Interviewer: The target is bacterial Ribonuclease 3, with this sequence: MTDPAATGRVMEKLGYEFKDQGLLEQALTHSSYAFEEQGENLAGPLSRHYERLEYLGDAVLDLVVSDLLIRRFPEAPEGVLSRLRAGLVNSDRLSGLARELGLCEALRLGRGEETTGGRDKSSILAAAYEAVFGAVYLDGGFGAAFAAAATAFIKLIDAMSMSELLGDFKTPFQERVQARFRSTPHYRVIAEHGPDHDKSFEIEVWVDGRPWARGAGKSKKEAEQEAARKAMEQGEWE

The starting minibinder is: SSSSSSSSEAERREYKETLPMLIAYAAREGKSDEQFRAMFEEFLSVVREMGDLDPELEAAARRMYDEAKAARARQ

A model of the two together, with the target as the first chain:
Amino acid sequence: MTDPAATGRVMEKLGYEFKDQGLLEQALTHSSYAFEEQGENLAGPLSRHYERLEYLGDAVLDLVVSDLLIRRFPEAPEGVLSRLRAGLVNSDRLSGLARELGLCEALRLGRGEETTGGRDKSSILAAAYEAVFGAVYLDGGFGAAFAAAATAFIKLIDAMSMSELLGDFKTPFQERVQARFRSTPHYRVIAEHGPDHDKSFEIEVWVDGRPWARGAGKSKKEAEQEAARKAMEQGEWE
Amino acid sequence: SSSSSSSSEAERREYKETLPMLIAYAAREGKSDEQFRAMFEEFLSVVREMGDLDPELEAAARRMYDEAKAARARQ
């Protein structure tokens, strides 16, 4: 059951007041709730949970971030813009923003999902974040969605290091691993795909004898950087 | 030692495409000539750590930096 105080805090943090609050409630509803609590036939699968809004919100956030990046970096080539956007609009980043909006408390989950810690699952939070912006877009249009999202993404863009701008994740990852665990990351090629003239590589990065992340790329170097990027976001730093 | 990919023509082309963006970024974000220089030297340091800084790329980067520095001084 959605906490009215929690949804009120979400709207306050968004800086957007919904005309149709049913859209916000839909964006905050996981499929487990719709299936378990209301019976599977009450409203049908298409009208009661966040998945369709997530689909729309993914495109909305991509456009918001693309707009910010192309204006901030007017001389950047397309490849750089695409890489930066991928680093800003990913599950770990979106789940962090979702927590800042208070979505942990506002989500509606089925009892099974609740007992397995679903309220704090990054994948659910990231999906709900996207769904919220799908809802804002439907309720208030792109201008409203842009205004509600832009401040958070501007802060992330302003905080980017030179390494992030250049796509160097291996160096800061190595430094952090050395500082935290007094060890050095190890990269392993675990697969090569495709014909000789169009190969792709899958690389797994290991820290302290355990695999932390996998990356793919058209070269081993590219795949290593992707593995390091993912490890920075998904690693077991505790 | 770093990766041995510093001589790749494809990688040099990629950096030549991003150099103007990075110099312009540093020039906008550097509120003083000292900060602009520090950001530029950080750029070179990152590229060097990646194993991608060869003499041709470094010379091009320093030329672009010098041109941007001169343009800032005229304003």
């Amino acid at each position: 059951m959605t906490d009215p105080a929690a949804t009120g805090r979400v709207m306050e943090k968004l800086g957007y007041e919904f005309k149709d609050q049913g859209l916000l409630e839909q964006a905050l509803t996981h499929s487990s709730y719709a299936f378990e609590e209301q019976g599977e036939n009450l409203a049908g699968p298409l009208s009661r949970h966040y998945e369709r809004l997530e689909y729309l919100g993914d495109a909305v956030l991509d456009l918001v971030v693309s707009d910010l990046l192309i204006r901030r970096f007017p001389e950047a080539p397309e490849g750089v813009l695409s890489r930066l956007r991928a680093g800003l609009v990913n599950s770990d980043r979106l789940s962090g923003l979702a927590r800042e909006l208070g979505l942990c408390e506002a989500l509606r989950l089925g009892r099974g999902e609740e007992t397995t810690g679903g309220r704090d699952k990054s994948s659910i939070l990231a999906a709900a974040y996207e769904a919220v912006f799908g809802a804002v877009y439907l309720d208030g249009g792109f201008g409203a969605a842009f205004a509600a999202a832009a401040t958070a993404f501007i802060k992330l863009i302003d905080a980017m290091s030179m390494s992030e701008l250049l796509g160097d994740f291996k160096t800061p990852f190595q430094e952090r691993v050395q500082a935290r665990f007094r060890s050095t990351p190890h990269y392993r090629v675990i697969a090569e795909h495709g014909p000789d003239h169009d190969k792709s590589f899958e690389i797994e990065v290991w820290v302290d004898g355990r695999p932390w992340a996998r990356g793919a790329g058209k070269s081993k170097k590219e795949a290593e950087q992707e593995a390091a990027r993912k490890a920075m976001e998904q690693g077991e730093w505790e | 030692s770093s990766s041995s990919s510093s001589s790749s023509e494809a990688e040099r082309r990629e950096y030549k495409e991003t150099l103007p963006m990075l110099i312009a970024y540093a020039a906008r974000e550097g509120k003083s000539d000292e900060q602009f220089r520090a950001m530029f030297e950080e750029f070179l340091s990152v590229v060097r750590e990646m194993g991608d800084l060869d003499p041709e790329l470094e010379a091009a980067a320093r030329r672009m930096y010098d041109e941007a520095k001169a343009a800032r001084a005229r304003q």

All structures and binding outcomes here are computed predictions, not measurements.

What does mutating the binder's Tyr25 to Trp do?

Designer: It is predicted to be harmless but no real help, so the starting design remains the running best. Tyr25, on helix 1, rests against the target's Phe73 and Leu165. The larger Trp also reaches target Met162, while binder Val46 loses touch with target Ser163.

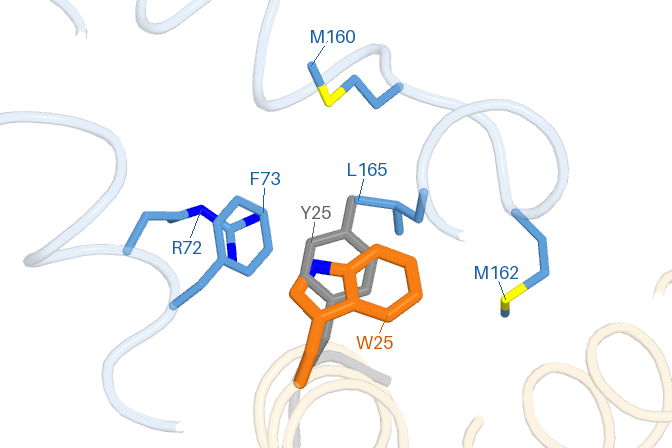
Binder Tyr25 to Trp, with the old side chain gray, the new one orange, and target residues including Phe73, Met162 and Leu165 blue. Each close-up shows one of several predicted models, with close polar atoms joined by dashes; only those that persist from model to model count as bonds in the text.

Interviewer: What about Glu11 to Leu with Ala24 to Leu?

Designer: That design comes out behind in the prediction. Binder Glu11 forms a salt bridge with target Lys221, and binder Ala24 grazes target Glu75. The mutant cannot be placed reliably, so a lost charge pair or crowding is only a possible explanation.

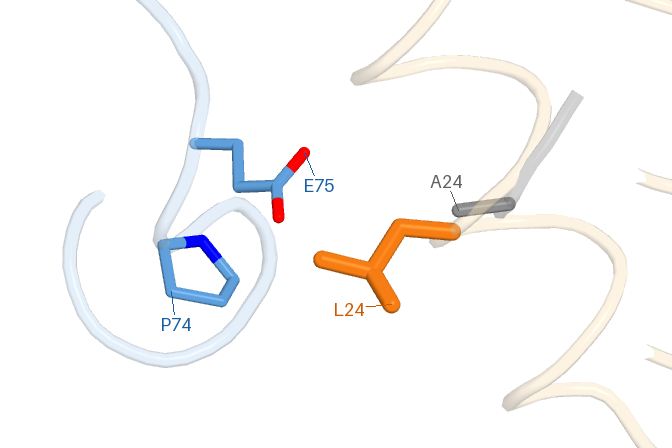
Binder Ala24 to Leu, beside target Pro74 and Glu75.

Interviewer: And Arg28 to Asp, Glu49 to Asn and Asp52 to Gln?

Designer: They come out about level and are not kept. Binder Arg28 hydrogen-bonds to the backbone of target Arg72. Asp28 forms a salt bridge with that arginine instead, but binder Glu29 loses its own. Gln52 gives up the salt bridge to target Lys221, and position 49 still only skims target Thr171. Gains and losses may cancel.

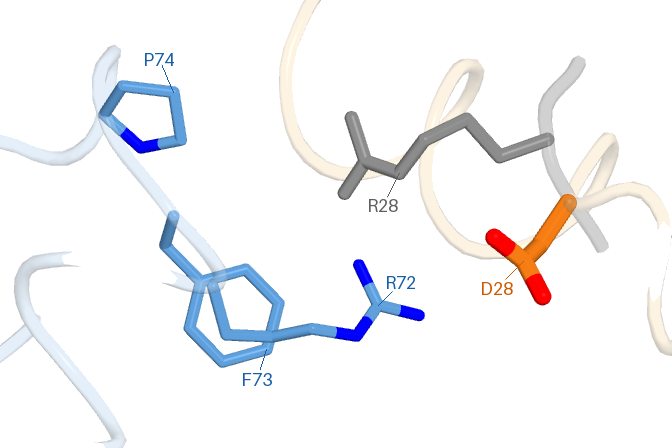
Binder Arg28 to Asp, with target Arg72, Phe73 and Pro74.

Interviewer: How does Phe43 to Pro fare?

Designer: It is predicted to be harmful. Phe43, on the binder's helix 2, lies against target Met162 and Leu166, and the mutant has no dependable placement. Proline removes the aromatic ring and a backbone hydrogen-bond donor, so both packing and helix probably suffer.

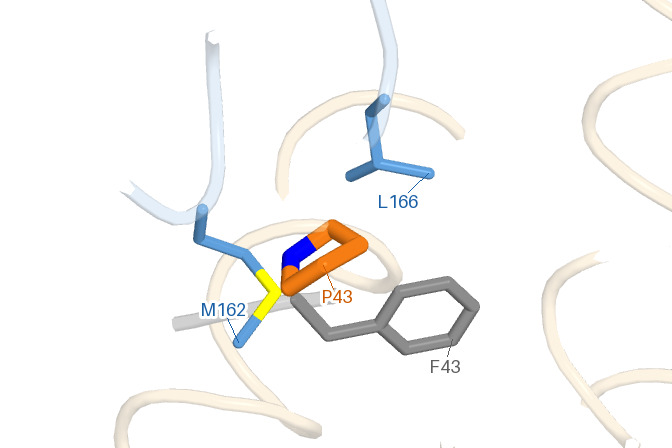
Binder Phe43 to Pro, overlaid on the earlier pose by target Met162 and Leu166.

Interviewer: What happens with Leu22 to Glu?

Designer: The design is inferior by the score. Leu22, on helix 1, contacts target Leu166, and with Glu the binding arrangement becomes uncertain. Burying a charge against such a greasy surface is likely costly.

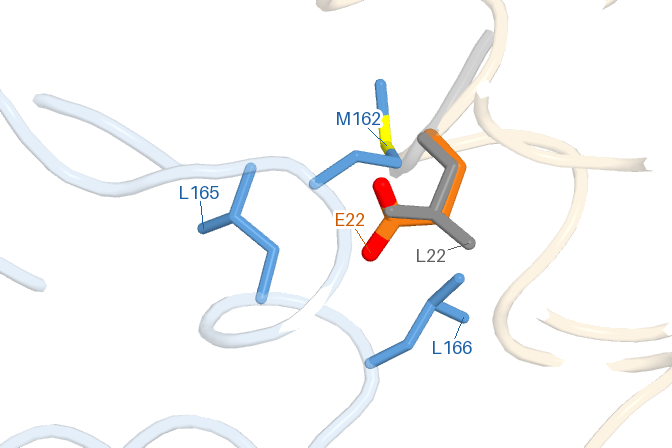
Binder Leu22 to Glu, overlaid on the earlier pose by target Met162, Leu165 and Leu166.

Interviewer: And Tyr25 to Leu together with Ala60 to Val?

Designer: This pair comes out ahead and becomes the running best. Leu25 only brushes target Arg72 and Phe73, and position 60, on helix 3, has no stable target contact. Nearby contacts shift, though. Binder Glu14 gains a salt bridge to target Arg83, binder Thr18 moves from target Val80 to Leu166, and binder Leu22 from target Leu166 to Met162. The smaller side chain may let helix 1 settle differently, but neither mutation is tested alone.

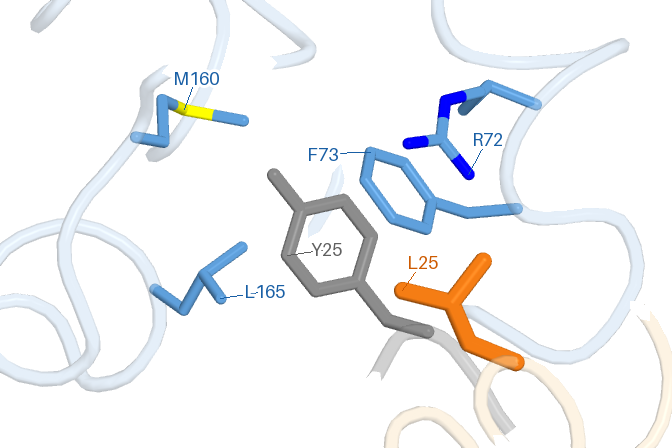
Binder Tyr25 to Leu, near target Arg72, Phe73 and Leu165.

Interviewer: What of Glu11 to Arg, Val46 to Ala and Ala61 to Phe?

Designer: Together they are predicted to diminish binding. Binder Val46 sits against target Met162 and Leu166, which Ala hardly reaches, and binder Met39 also loses that methionine. Neither Arg11 nor Phe61 holds a target contact. Thinner hydrophobic packing is a plausible cause.

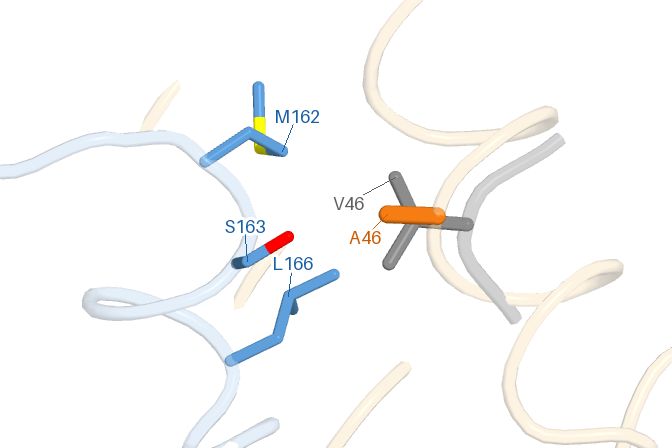
Binder Val46 to Ala, facing target Met162, Ser163 and Leu166.

Interviewer: What does Thr18 to Ile do?

Designer: It is predicted to boost binding and joins the running best. Thr18 contacts target Leu166, whereas Ile spans both that residue and target Val80. Ile keeps threonine's branched shape but replaces the hydroxyl with hydrocarbon, which seems to suit these nonpolar neighbours. Elsewhere, binder Glu49 now sits near the like charge of target Asp168.

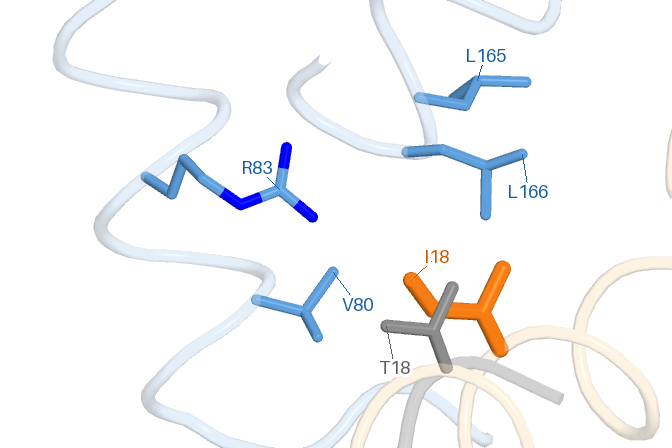
Binder Thr18 to Ile, among target Val80, Arg83, Leu165 and Leu166.

Interviewer: How about Ser8 to Thr, Tyr15 to Phe and Met50 to Lys?

Designer: They come out behind. Loop position 8 makes no lasting contact, and either ring at 15 meets target Leu166. Met50, on helix 2, rests on target Asp168 and hydrogen-bonds through its backbone to target Lys221. Lys50 keeps the former contact but trades the latter for a bond to the backbone of target Leu166, possibly a poor exchange.

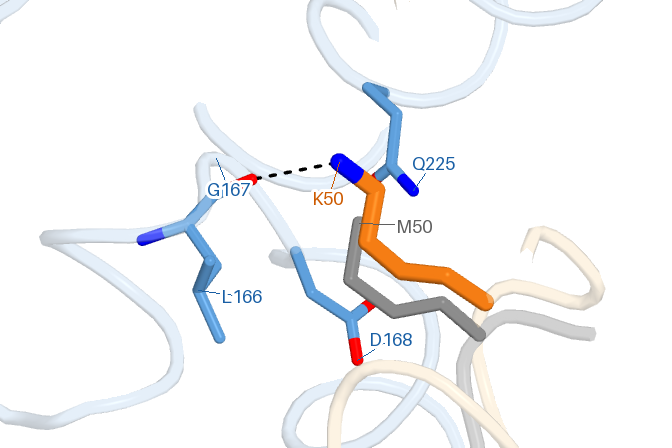
Binder Met50 to Lys, with target Leu166, Gly167 and Asp168.

Interviewer: And Met21 to Val with Asp52 to Tyr?

Designer: That design is far inferior by the score. Binder Met21 lies against target Phe73 and Ala76, and Asp52, in a binder loop, pairs with target Lys221. Val is shorter and Tyr uncharged, so both anchors may weaken, though there is no trustworthy mutant complex to confirm it.

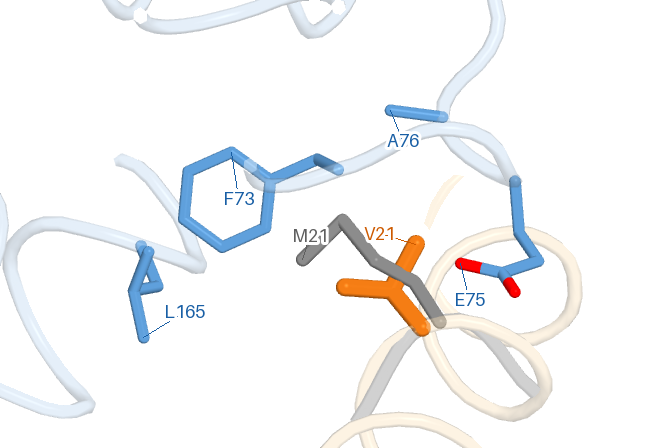
Binder Met21 to Val, overlaid on the earlier pose by target Phe73, Glu75 and Ala76.

Interviewer: What follows from Glu14 to His, Arg28 to Asn and Glu42 to Ala?

Designer: They are predicted to be very harmful. Binder Glu14 and Arg28 form salt bridges with target Arg83 and Glu75 respectively, and binder Glu42 leans on target Met162. The mutant's position is unresolved, but losing two charge pairs at once could explain the drop.

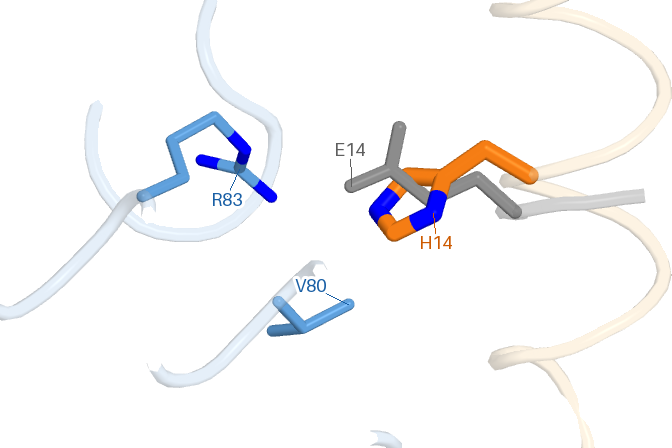
Binder Glu14 to His, overlaid on the earlier pose by target Val80 and Arg83.

Interviewer: And Glu49 to Leu alone?

Designer: It falls far behind in the prediction. Glu49, on helix 2, is close to target Asp168, so removing its charge might seem useful, yet the mutant finds no convincing fit. The contacts do not explain this; perhaps the spot needs a polar side chain.

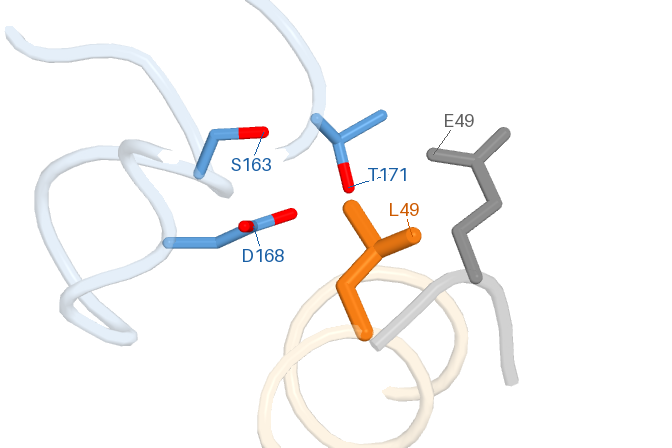
Binder Glu49 to Leu, overlaid on the earlier pose by target Ser163, Asp168 and Thr171.

Interviewer: How do Glu14 to Arg and Met50 to Arg fare?

Designer: They are predicted to diminish binding. At binder position 14, attraction to target Arg83 becomes a meeting of positive charges. Arg50, like Lys before it, bonds to the backbone of target Leu166 and loses the link to target Lys221. Either change could be responsible.

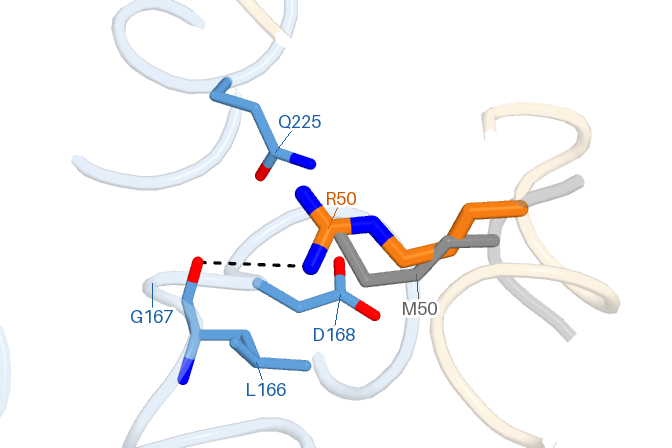
Binder Met50 to Arg, near target Leu166, Gly167 and Asp168.

Interviewer: What about Met50 to His by itself?

Designer: By the score it is much inferior. His still touches target Asp168, but the backbone hydrogen bond to target Lys221 disappears. All three replacements lose that bond, suggesting that flexible, nonpolar Met seats this end of helix 2 well. Why the drop is so large here is unclear.

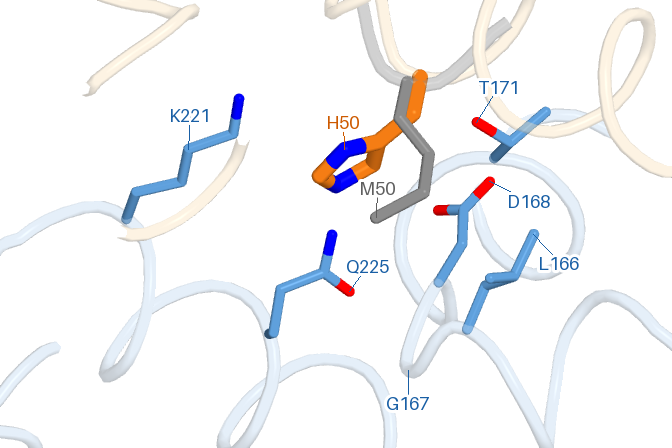
Binder Met50 to His, with target Leu166, Asp168 and Lys221.

Interviewer: And Ser7 to Ala, Pro20 to Ala and Ala27 to Gly?

Designer: The set is predicted to be helpful, and all three enter the running best. Binder Ser7 just grazes target Ser219, and none of the new residues touches the target consistently. However, binder Val47 and Met50 both gain contact with target Leu166. The effect looks indirect, perhaps from relieving helix 1 of a proline, though no design isolates that.

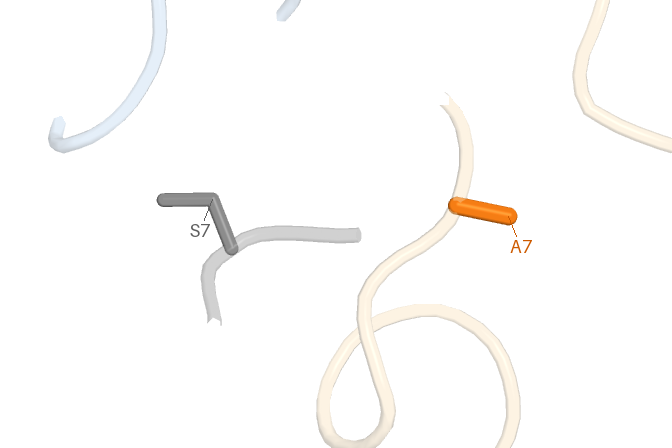
Binder Ser7 to Ala, with the old binder overlaid on the new pose and no target residue near enough to draw.

Interviewer: What do Ile18 to Leu and Val46 to Leu do?

Designer: They come out far behind. Both leucines keep their predecessors' partners, yet binder Tyr15, Val47 and Met50 all lose contact with target Leu166. Ile and Val branch next to the backbone and Leu further out, so the altered shape may push the surrounding residues away.

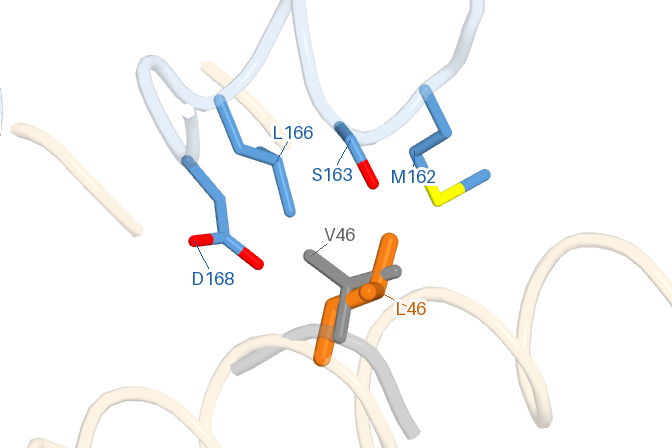
Binder Val46 to Leu, beside target Met162, Ser163, Leu166 and Asp168.

Interviewer: How about Arg37 to Glu, Val47 to Leu and Glu49 to Arg?

Designer: This design is superior by the score and becomes the running best. All three lie on helix 2. Position 37 has no persistent target contact, and Leu47 keeps valine's contact with target Leu166. Arg49 turns the repulsion with target Asp168 into a salt bridge and hydrogen-bonds to target Ser163 and Thr171. That is the likeliest source of the gain, though the other mutations may contribute.

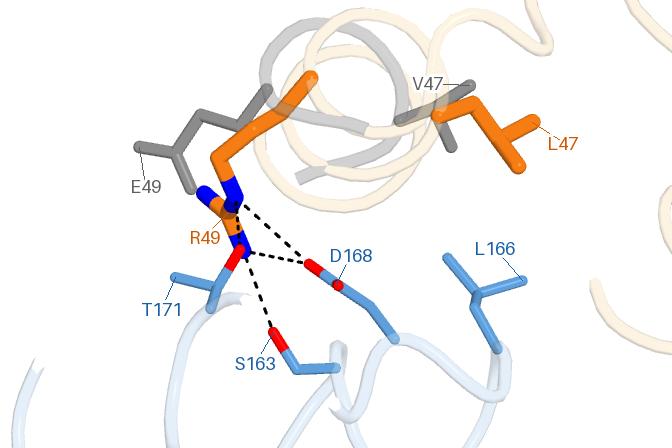
Binder Glu49 to Arg and Val47 to Leu, with target Ser163, Leu166, Asp168 and Thr171.

Interviewer: Which design is best overall?

Designer: That one, which comes out far ahead of the start and has a confidently predicted interface. It carries Ser7 to Ala, Thr18 to Ile, Pro20 to Ala, Tyr25 to Leu, Ala27 to Gly, Arg37 to Glu, Val47 to Leu, Glu49 to Arg and Ala60 to Val.

Its sequence is: SSSSSSASEAERREYKEILAMLIALAGREGKSDEQFEAMFEEFLSVLRRMGDLDPELEAVARRMYDEAKAARARQ

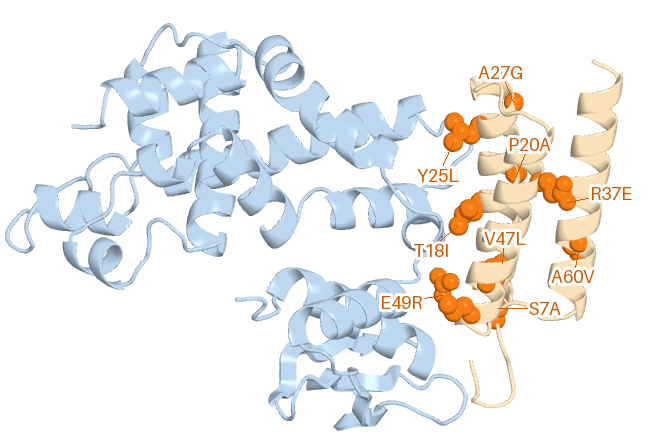
The whole final complex, with the target pale blue, the binder pale orange and side chains that differ from the start as orange spheres.

Interviewer: What does this target want from a binder?

Designer: The predictions favor two helices with a closely fitted hydrophobic centre. Binder Tyr15, Ile18, Leu22, Met39, Phe43, Val46, Leu47 and Met50 cover the target's Met162 and Leu166, while binder Met21 and Leu25 meet target Phe73. Single mutations support Ile at 18, Leu at 22, Phe at 43 and Met at 50.

Around that centre they favor complementary charges: binder Glu14 with target Arg83, binder Arg28 with target Glu75, binder Glu29 with target Arg72, binder Arg49 with target Asp168, and binder Asp52 with target Lys221.

On the binder, they argue against an acid at 22, proline at 43, Leu at 49 and His at 50. Less certainly, since these changes come in groups, they also disfavor a positive charge at 14 or 50, shrinking 21 or 46, and putting Leu at both 18 and 46, where shape appears to matter as well as hydrophobicity.